# Designing a minibinder for a NIPSNAP domain

How does a small helical protein grip a surface that is partly oily and partly polar? This site on a NIPSNAP domain-containing protein from Gammaproteobacteria mixes methionines and aromatic rings with charged side chains and loop backbone. Covering nonpolar groups is generally favorable, but burying polar groups has a cost unless something replaces the water they lose.

Target sequence: MATYHLRRYFLASDDATIAYLDIWHAHVASLAALNIATEGFFTVAERPREIVALLRFAEGANPEQAICDYMASPGFTQDMVGFDMTQIKHVEVQTLSPSVGSPLT

Starting binder: SRLERLRRKLEKHNPEVAEKIVKVFEELSDEPLELPFLKALRVSRDAMAEAKTDEEKASVKAIFELVVGFLRGVIASGNYDYPDPNN

Computed backbone of the complex, before any changes:
Amino acid sequence: MATYHLRRYFLASDDATIAYLDIWHAHVASLAALNIATEGFFTVAERPREIVALLRFAEGANPEQAICDYMASPGFTQDMVGFDMTQIKHVEVQTLSPSVGSPLT
Amino acid sequence: SRLERLRRKLEKHNPEVAEKIVKVFEELSDEPLELPFLKALRVSRDAMAEAKTDEEKASVKAIFELVVGFLRGVIASGNYDYPDPNN
């Protein structure tokens, strides 16, 4: 069974949230190049400066090492060109395992 | 500490950049490791954009690789309390 991350990004401004949400279109491909699937990325109605992403890692992968490799990759570097990293105030990550009967495995 | 050992390695390449990176890890040590890592990598990439000579570029590349190695080592050890003098 695969391991998942539920990732929450908290941005400092509305403009930064819009910019980072747009970057997530590019992240889908750059993550996939590192064998990390994006199940979805979302806005949160109650928190307009929050972006949520659900990622799926290959079976047997260490998710934290995979994210380290991804963030060091040329693809991630290219995705983040022109983005002001100080606008990411906080990141929350939860590691998830599929439960028996869950549609995601 | 693991962070102090990183500082010493980084300083050999660029003391100013080393201090910026170590400060990121110190100030964000209570955050999930991804956040200080993101910001430390950004410091490295900004330094690369400002580097003009081949020597300066090689120094920043070495710094980038040291930061990545530090993160991999923290993850591999499972000990995320890298500012602790006993680590």
């Amino acid at each position: 069974m695969a391991t998942y991350h539920l990732r929450r990004y908290f941005l400092a401004s509305d403009d930064a949230t819009i910019a980072y949400l747009d970057i997530w279109h590019a992240h889908v491909a750059s993550l996939a190049a590192l064998n990390i699937a994006t199940e979805g990325f979302f806005t949160v109605a109650e928190r307009p400066r929050e972006i949520v992403a659900l990622l799926r890692f290959a079976e047997g992968a260490n998710p934290e090492q995979a994210i380290c490799d991804y963030m060091a990759s040329p693809g991630f570097t290219q995705d983040m060109v022109g983005f002001d990293m100080t606008q990411i105030k906080h990141v929350e990550v939860q590691t998830l395992s599929p439960s028996v009967g869950s549609p995601l495995t | 500490s693991r962070l102090e050992r990183l500082r010493r390695k980084l300083e050999k390449h660029n003391p100013e950049v080393a201090e910026k990176i170590v400060k990121v890890f110190e100030e964000l040590s209570d955050e999930p490791l991804e956040l200080p890592f993101l910001k430390a990598l950004r410091v490295s990439r900004d330094a690369m954009a400002e580097a003009k000579t081949d020597e300066e570029k090689a120094s920043v590349k070495a710094i980038f690789e040291l930061v990545v190695g530090f993160l991999r080592g923290v993850i591999a050890s499972g000990n995320y309390d890298y500012p602790d003098p006993n680590n």

All structures and binding outcomes here are computed predictions, and none has been measured. Each variant is made from the parent sequence, meaning the best design so far. Target residues are always labelled as such, and all others belong to the binder.

## 1. p.Arg42Gln

Q: Does p.Arg42Gln retain, exceed or fall short of the starting design's binding?

A: It is predicted to exceed it by a wide margin, and becomes the parent sequence. In helix 3, Arg42 hydrogen-bonds to the backbone of target Phe83 and rests against target Met85. The shorter Gln42 bonds to the backbone of target Met85 instead, touching that residue and target Thr86. Leu35 and Leu38 gain contacts along target residues Ile88 to His90, while Arg45 leaves target Thr77. Glutamine's amide probably suits the distance to this loop, letting the helix settle more closely.

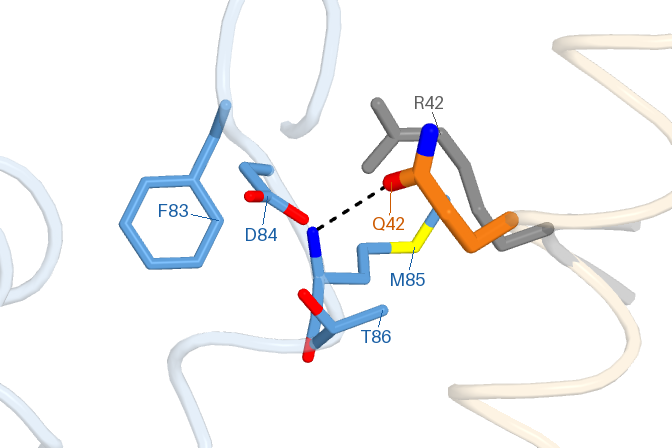
The p.Arg42Gln swap, with the old side chain gray, the new one orange, and target Phe83, Asp84, Met85 and Thr86 blue. Dashes in these pictures mark polar contacts in a single prediction; only those that persist from model to model count as bonds in the text.

## 2. p.Leu41Ile/p.Arg45Asp/p.Phe64Tyr/p.Ile75Arg

Q: Should I expect these swaps to boost binding?

A: No, expect a steep decline. In the parent sequence, Leu41 meets target Met71, Phe76 and Met85, and Arg45 bonds to the backbone of target Met80 and Phe83. In helix 4, Phe64 covers target Ala72, and Ile75 lies against target Glu64, Gln65 and Cys68. The variant cannot be placed reliably, so its contacts are unknown. Aspartate cannot donate arginine's hydrogen bonds, but no swap can be singled out.

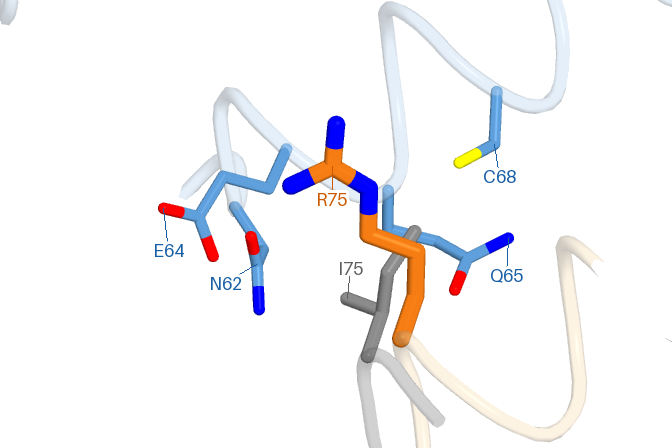
The p.Ile75Arg swap beside target Glu64, Gln65 and Cys68.

## 3. p.Glu31Asn/p.Glu34Asp/p.Gln42Tyr/p.Phe64Ile

Q: How is binding affected by this combination?

A: Very negatively, the prediction says. Asn31 preserves the hydrogen bond to target His90. Asp34 keeps the salt bridge to target Arg7 but loses touch with target Ile67 and Met71. Tyr42 lies along the target loop without glutamine's backbone bond, and Ile64 gives up target Ala72. These losses may add together.

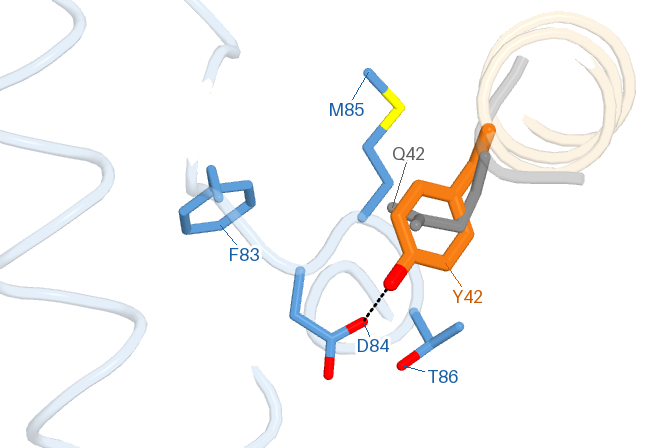
The p.Gln42Tyr swap beside target Asp84, Met85 and Thr86.

## 4. p.Pro83Leu

Q: What, in brief, is the binding consequence of p.Pro83Leu?

A: Enhanced predicted binding, so the swap is carried forward. Neither residue at this loop position makes lasting contact with the target, and Gln42 loses its contact with target Thr86. The contacts do not explain the gain.

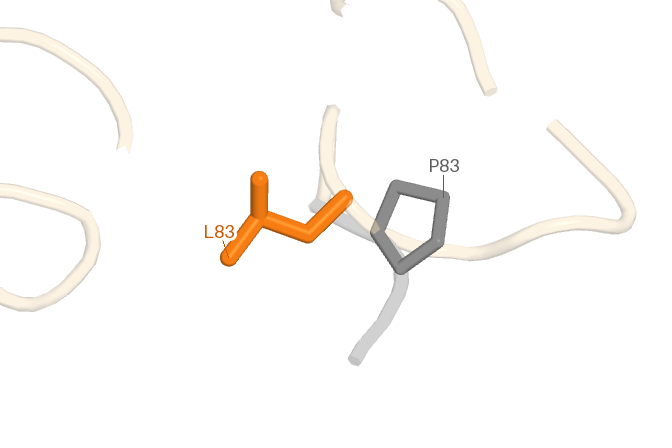
The p.Pro83Leu swap, with no target residue near enough to draw.

## 5. p.Arg45Lys

Q: True or false: p.Arg45Lys binds less tightly than the parent sequence?

A: False; modelled binding is roughly equal, and Arg45 stays. Lysine keeps the hydrogen bonds to the backbone of target Met80 and Phe83 and also reaches target Val81, while packing elsewhere shows both gains and losses. Either long, positive side chain seems able to serve this loop's carbonyl oxygens.

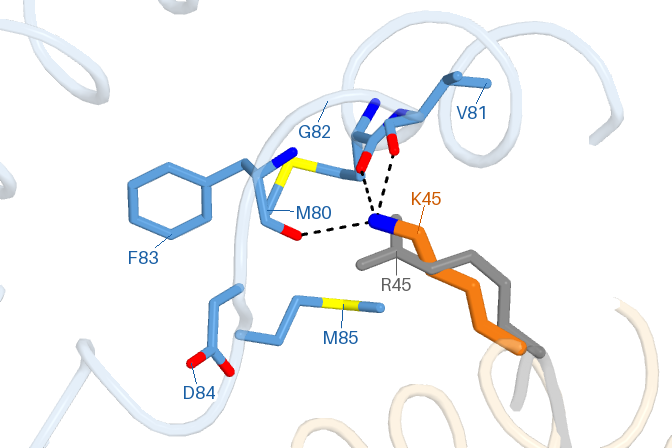
The p.Arg45Lys swap beside target Met80, Val81 and Phe83.

## 6. p.Tyr80Asn

Q: Is there any binding penalty from p.Tyr80Asn?

A: None is predicted, and no bonus either, so Tyr80 stays. The shorter asparagine loses this loop position's hydrogen bond to target Glu64, and Leu71 parts from target Cys68. That bond apparently adds little, perhaps because water can replace it.

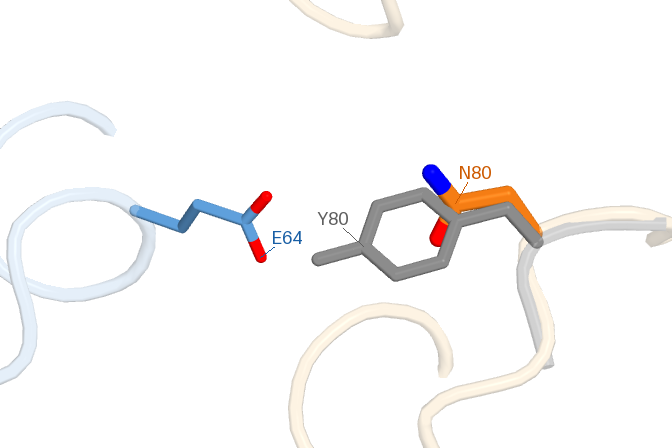
The p.Tyr80Asn swap beside target Glu64.

## 7. p.Gln42Ile

Q: Does p.Gln42Ile match, beat or fall short of the parent sequence?

A: It falls short in computed binding. Isoleucine touches target Met85 and Thr86, but its hydrocarbon side chain cannot form glutamine's backbone bond. Leu35 also loses target Lys89 and His90, and Leu38 loses target Phe76. Position 42 seems to need a well-placed polar group as well as packing.

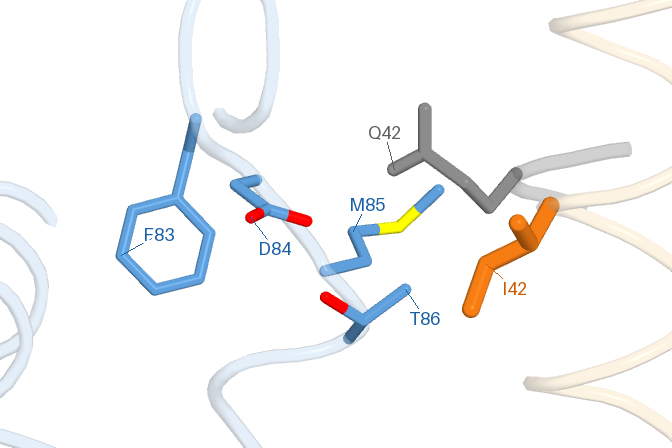
The p.Gln42Ile swap beside target Met85 and Thr86.

## 8. p.Ile75Thr

Q: Should I expect tighter binding from p.Ile75Thr?

A: No, expect a decline. Threonine still meets target Glu64, Gln65 and Cys68, but it is smaller and more polar. Meanwhile, Phe37 loses target Cys68, and Leu38 loses target Met71 and Ile88. Isoleucine's nonpolar bulk may help seat the neighboring helix too.

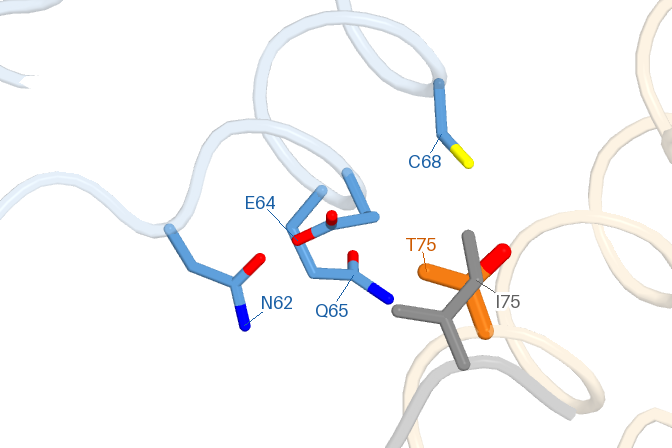
The p.Ile75Thr swap beside target Glu64, Gln65 and Cys68.

## 9. p.Glu34Ile/p.Arg45Ser/p.Arg72Lys/p.Ala76His

Q: How does binding respond to these swaps together?

A: Negatively, with a large predicted loss. In the parent sequence, Glu34 pairs with target Arg7, Arg45 bonds to the target loop's backbone, Arg72 pairs with target Asp69, and Ala76 grazes target Gln65. No trustworthy arrangement emerges for the variant, so disruption of these polar links is only a possible cause.

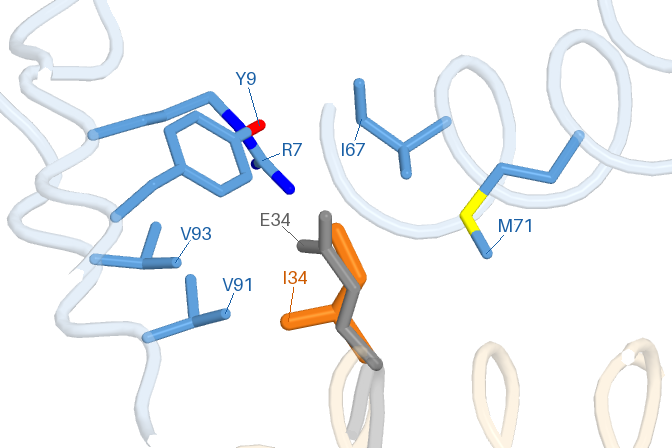
The p.Glu34Ile swap beside target Arg7, Ile67 and Met71.

## 10. p.Leu10Met/p.Lys39His/p.Phe64Arg/p.Leu71Val

Q: How would you summarize this variant's effect on binding?

A: Binding is predicted to improve, and all four swaps enter the parent sequence. Where Phe64 simply leans on target Ala72, Arg64 hydrogen-bonds to its backbone and to target Thr77. His39 keeps lysine's bond to the backbone of target Ile88, and still touches target Thr86 without bonding to it. Val71 maintains contact with target Cys68, while position 10 stays off the interface. Leu38 gains target Met85, and Gln42 regains target Thr86. Arginine's new bonds are a plausible contributor, but no variant isolates them.

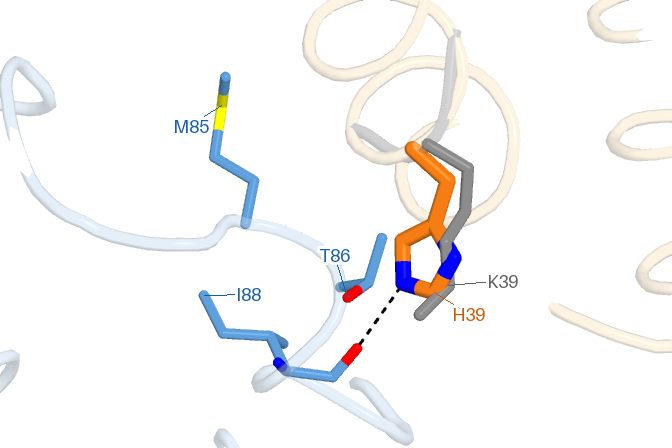
The p.Lys39His swap beside target Met85, Thr86 and Ile88.

## 11. p.Ala76Leu

Q: True or false: p.Ala76Leu loosens binding?

A: False; predicted binding is about the same, and Ala76 stays. Like alanine, leucine only brushes target Gln65, so its extra bulk apparently finds nothing useful to cover.

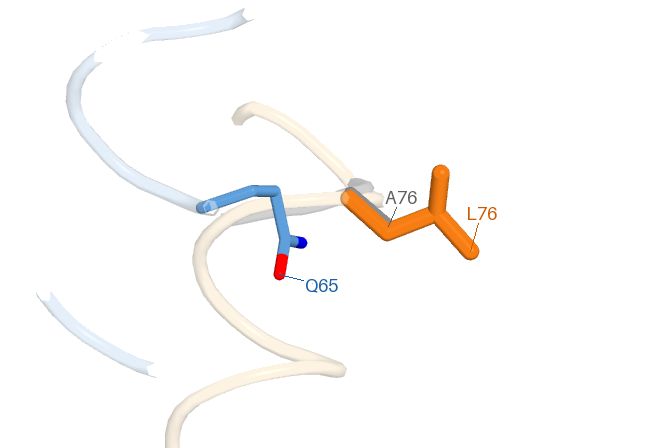
The p.Ala76Leu swap beside target Gln65.

## 12. p.Leu38Phe/p.His39Gln/p.Gln42Arg/p.Arg45Ile

Q: Any binding penalty from this set of swaps?

A: Yes, a heavy one is predicted. Phe38 keeps target Met71, Phe76 and Ile88 but loses target Met85. Gln39 lacks the bond to target Ile88, and Arg42 bonds to the backbone of target Phe83 in place of target Met85. Ile45 forfeits arginine's backbone bonds and merely skims target Thr77. Helix 3 thus loses much of its hold on the loop. Variant 1 makes Arg42 a likely contributor, though the other swaps may share the blame.

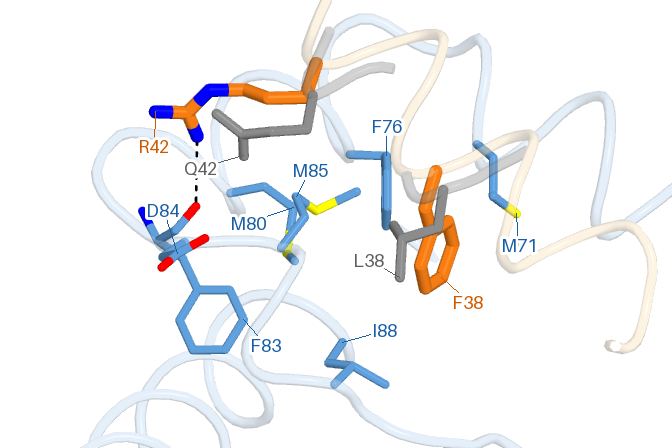
The p.Leu38Phe/p.Gln42Arg swaps beside target Met71, Phe76, Phe83, Met85 and Ile88.

## 13. p.Leu41Tyr

Q: Does p.Leu41Tyr retain, exceed or fall short of the parent sequence's binding?

A: It is predicted to retain it, and Leu41 stays. Tyrosine keeps target Met85, trades target Met71 for target Phe76 and Thr77, and hydrogen-bonds to that threonine. The backbone partner of Arg64 shifts from target Ala72 to target Met71. Gains and losses seem to cancel.

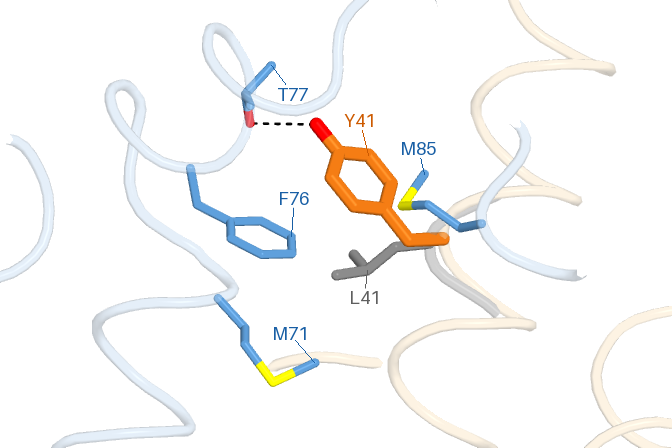
The p.Leu41Tyr swap beside target Met71, Phe76, Thr77 and Met85.

## 14. p.Glu34Pro

Q: Should I expect p.Glu34Pro to boost binding?

A: No, expect essentially no change, so Glu34 stays. Glutamate forms a salt bridge with target Arg7 and lies against target Met71, whereas proline hardly reaches either. The bridge appears dispensable, and proline may be tolerated because it sits near the start of helix 3.

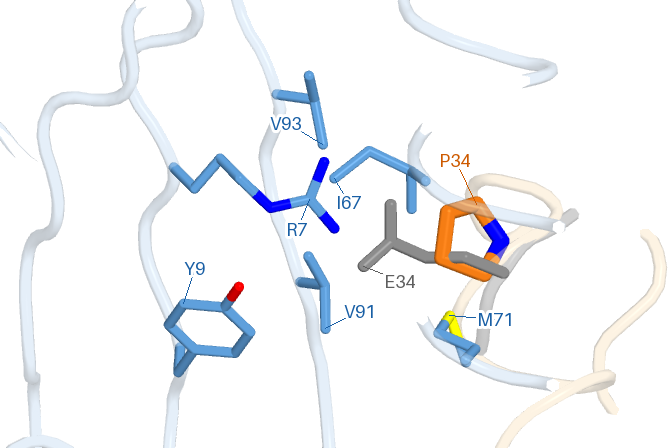
The p.Glu34Pro swap beside target Arg7 and Met71.

## 15. p.Glu31Thr/p.His39Gln/p.Arg45Met/p.Ala76Leu

Q: How is binding affected by these swaps?

A: Negatively, as modelled. Thr31 loses the hydrogen bond to target His90, and Gln39 loses the one to target Ile88. Met45 touches target Val81 but cannot replace arginine's backbone bonds. Leu76 again just grazes target Gln65 and is neutral alone, so the missing hydrogen bonds, with reduced packing on target Met85, are likelier causes.

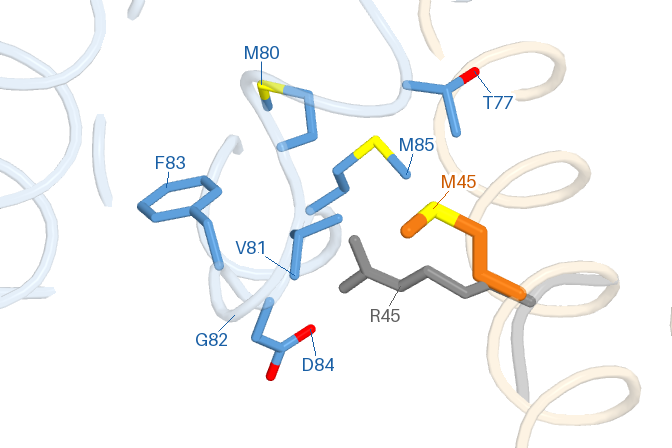
The p.Arg45Met swap beside target Met80, Val81 and Phe83.

## 16. p.Pro32Ser

Q: In short, what does p.Pro32Ser do to binding?

A: Computed binding is essentially unaltered, and Pro32 stays. Both residues make only glancing contact with target Val91, suggesting that this loop position contributes little.

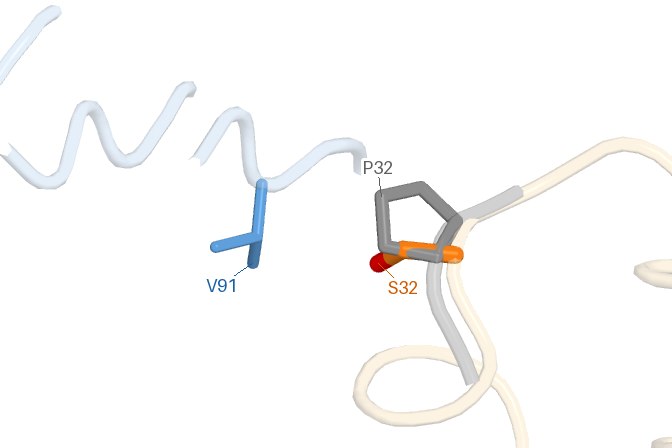
The p.Pro32Ser swap beside target Val91.

## 17. p.Leu41Phe

Q: True or false: p.Leu41Phe binds less tightly than the parent sequence?

A: False; the two are predicted to bind about equally, and Leu41 stays. Phenylalanine meets target Met71 and Met85 just as leucine does, although Leu35 loses target His90 and Arg64 loses its bond to target Ala72. As with tyrosine, a ring seems to fit without adding anything overall.

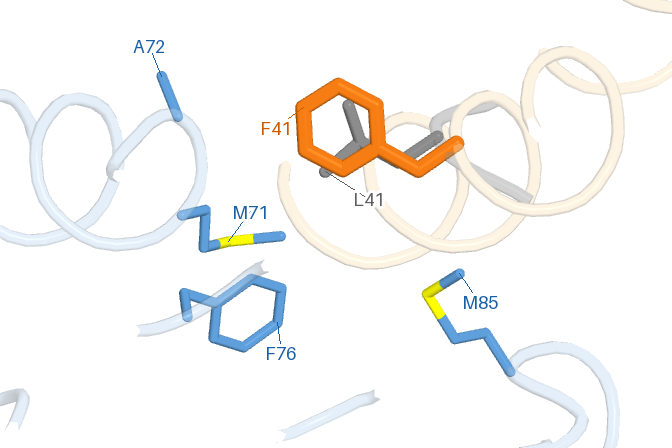
The p.Leu41Phe swap beside target Met71, Ala72, Phe76 and Met85.

## What this target wants

The best design is variant 10, predicted to bind far better than the start. Altogether it carries p.Leu10Met/p.Lys39His/p.Arg42Gln/p.Phe64Arg/p.Leu71Val/p.Pro83Leu.

Final binder: SRLERLRRKMEKHNPEVAEKIVKVFEELSDEPLELPFLHALQVSRDAMAEAKTDEEKASVKAIRELVVGFVRGVIASGNYDYLDPNN

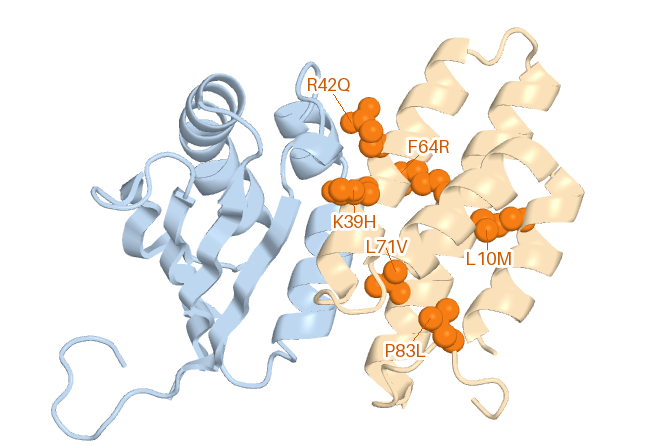
The whole final complex, with the target pale blue, the binder pale orange, and side chains that differ from the start as orange spheres.

The predictions favor a nonpolar core bordered by hydrogen bonds to the target's backbone. Leu35, Phe37, Leu38 and Leu41 form that core, together covering target Met71, Phe76, Met85 and Ile88. Along the target loop, the clearest preference is glutamine at 42, accompanied by arginine or lysine at 45 and a donor such as histidine at 39. In helix 4, isoleucine is favored over threonine at 75, and Arg72 pairs with target Asp69. Arg64 is supported only as part of a group, and the benefit of Leu83 remains unexplained.

The predictions tolerate aromatic rings at 41 and the single swaps tried at 32, 34, 76 and 80. They argue against arginine or isoleucine at 42, a small polar residue at 75, and combinations that strip helix 3 of its hydrogen bonds to the target loop.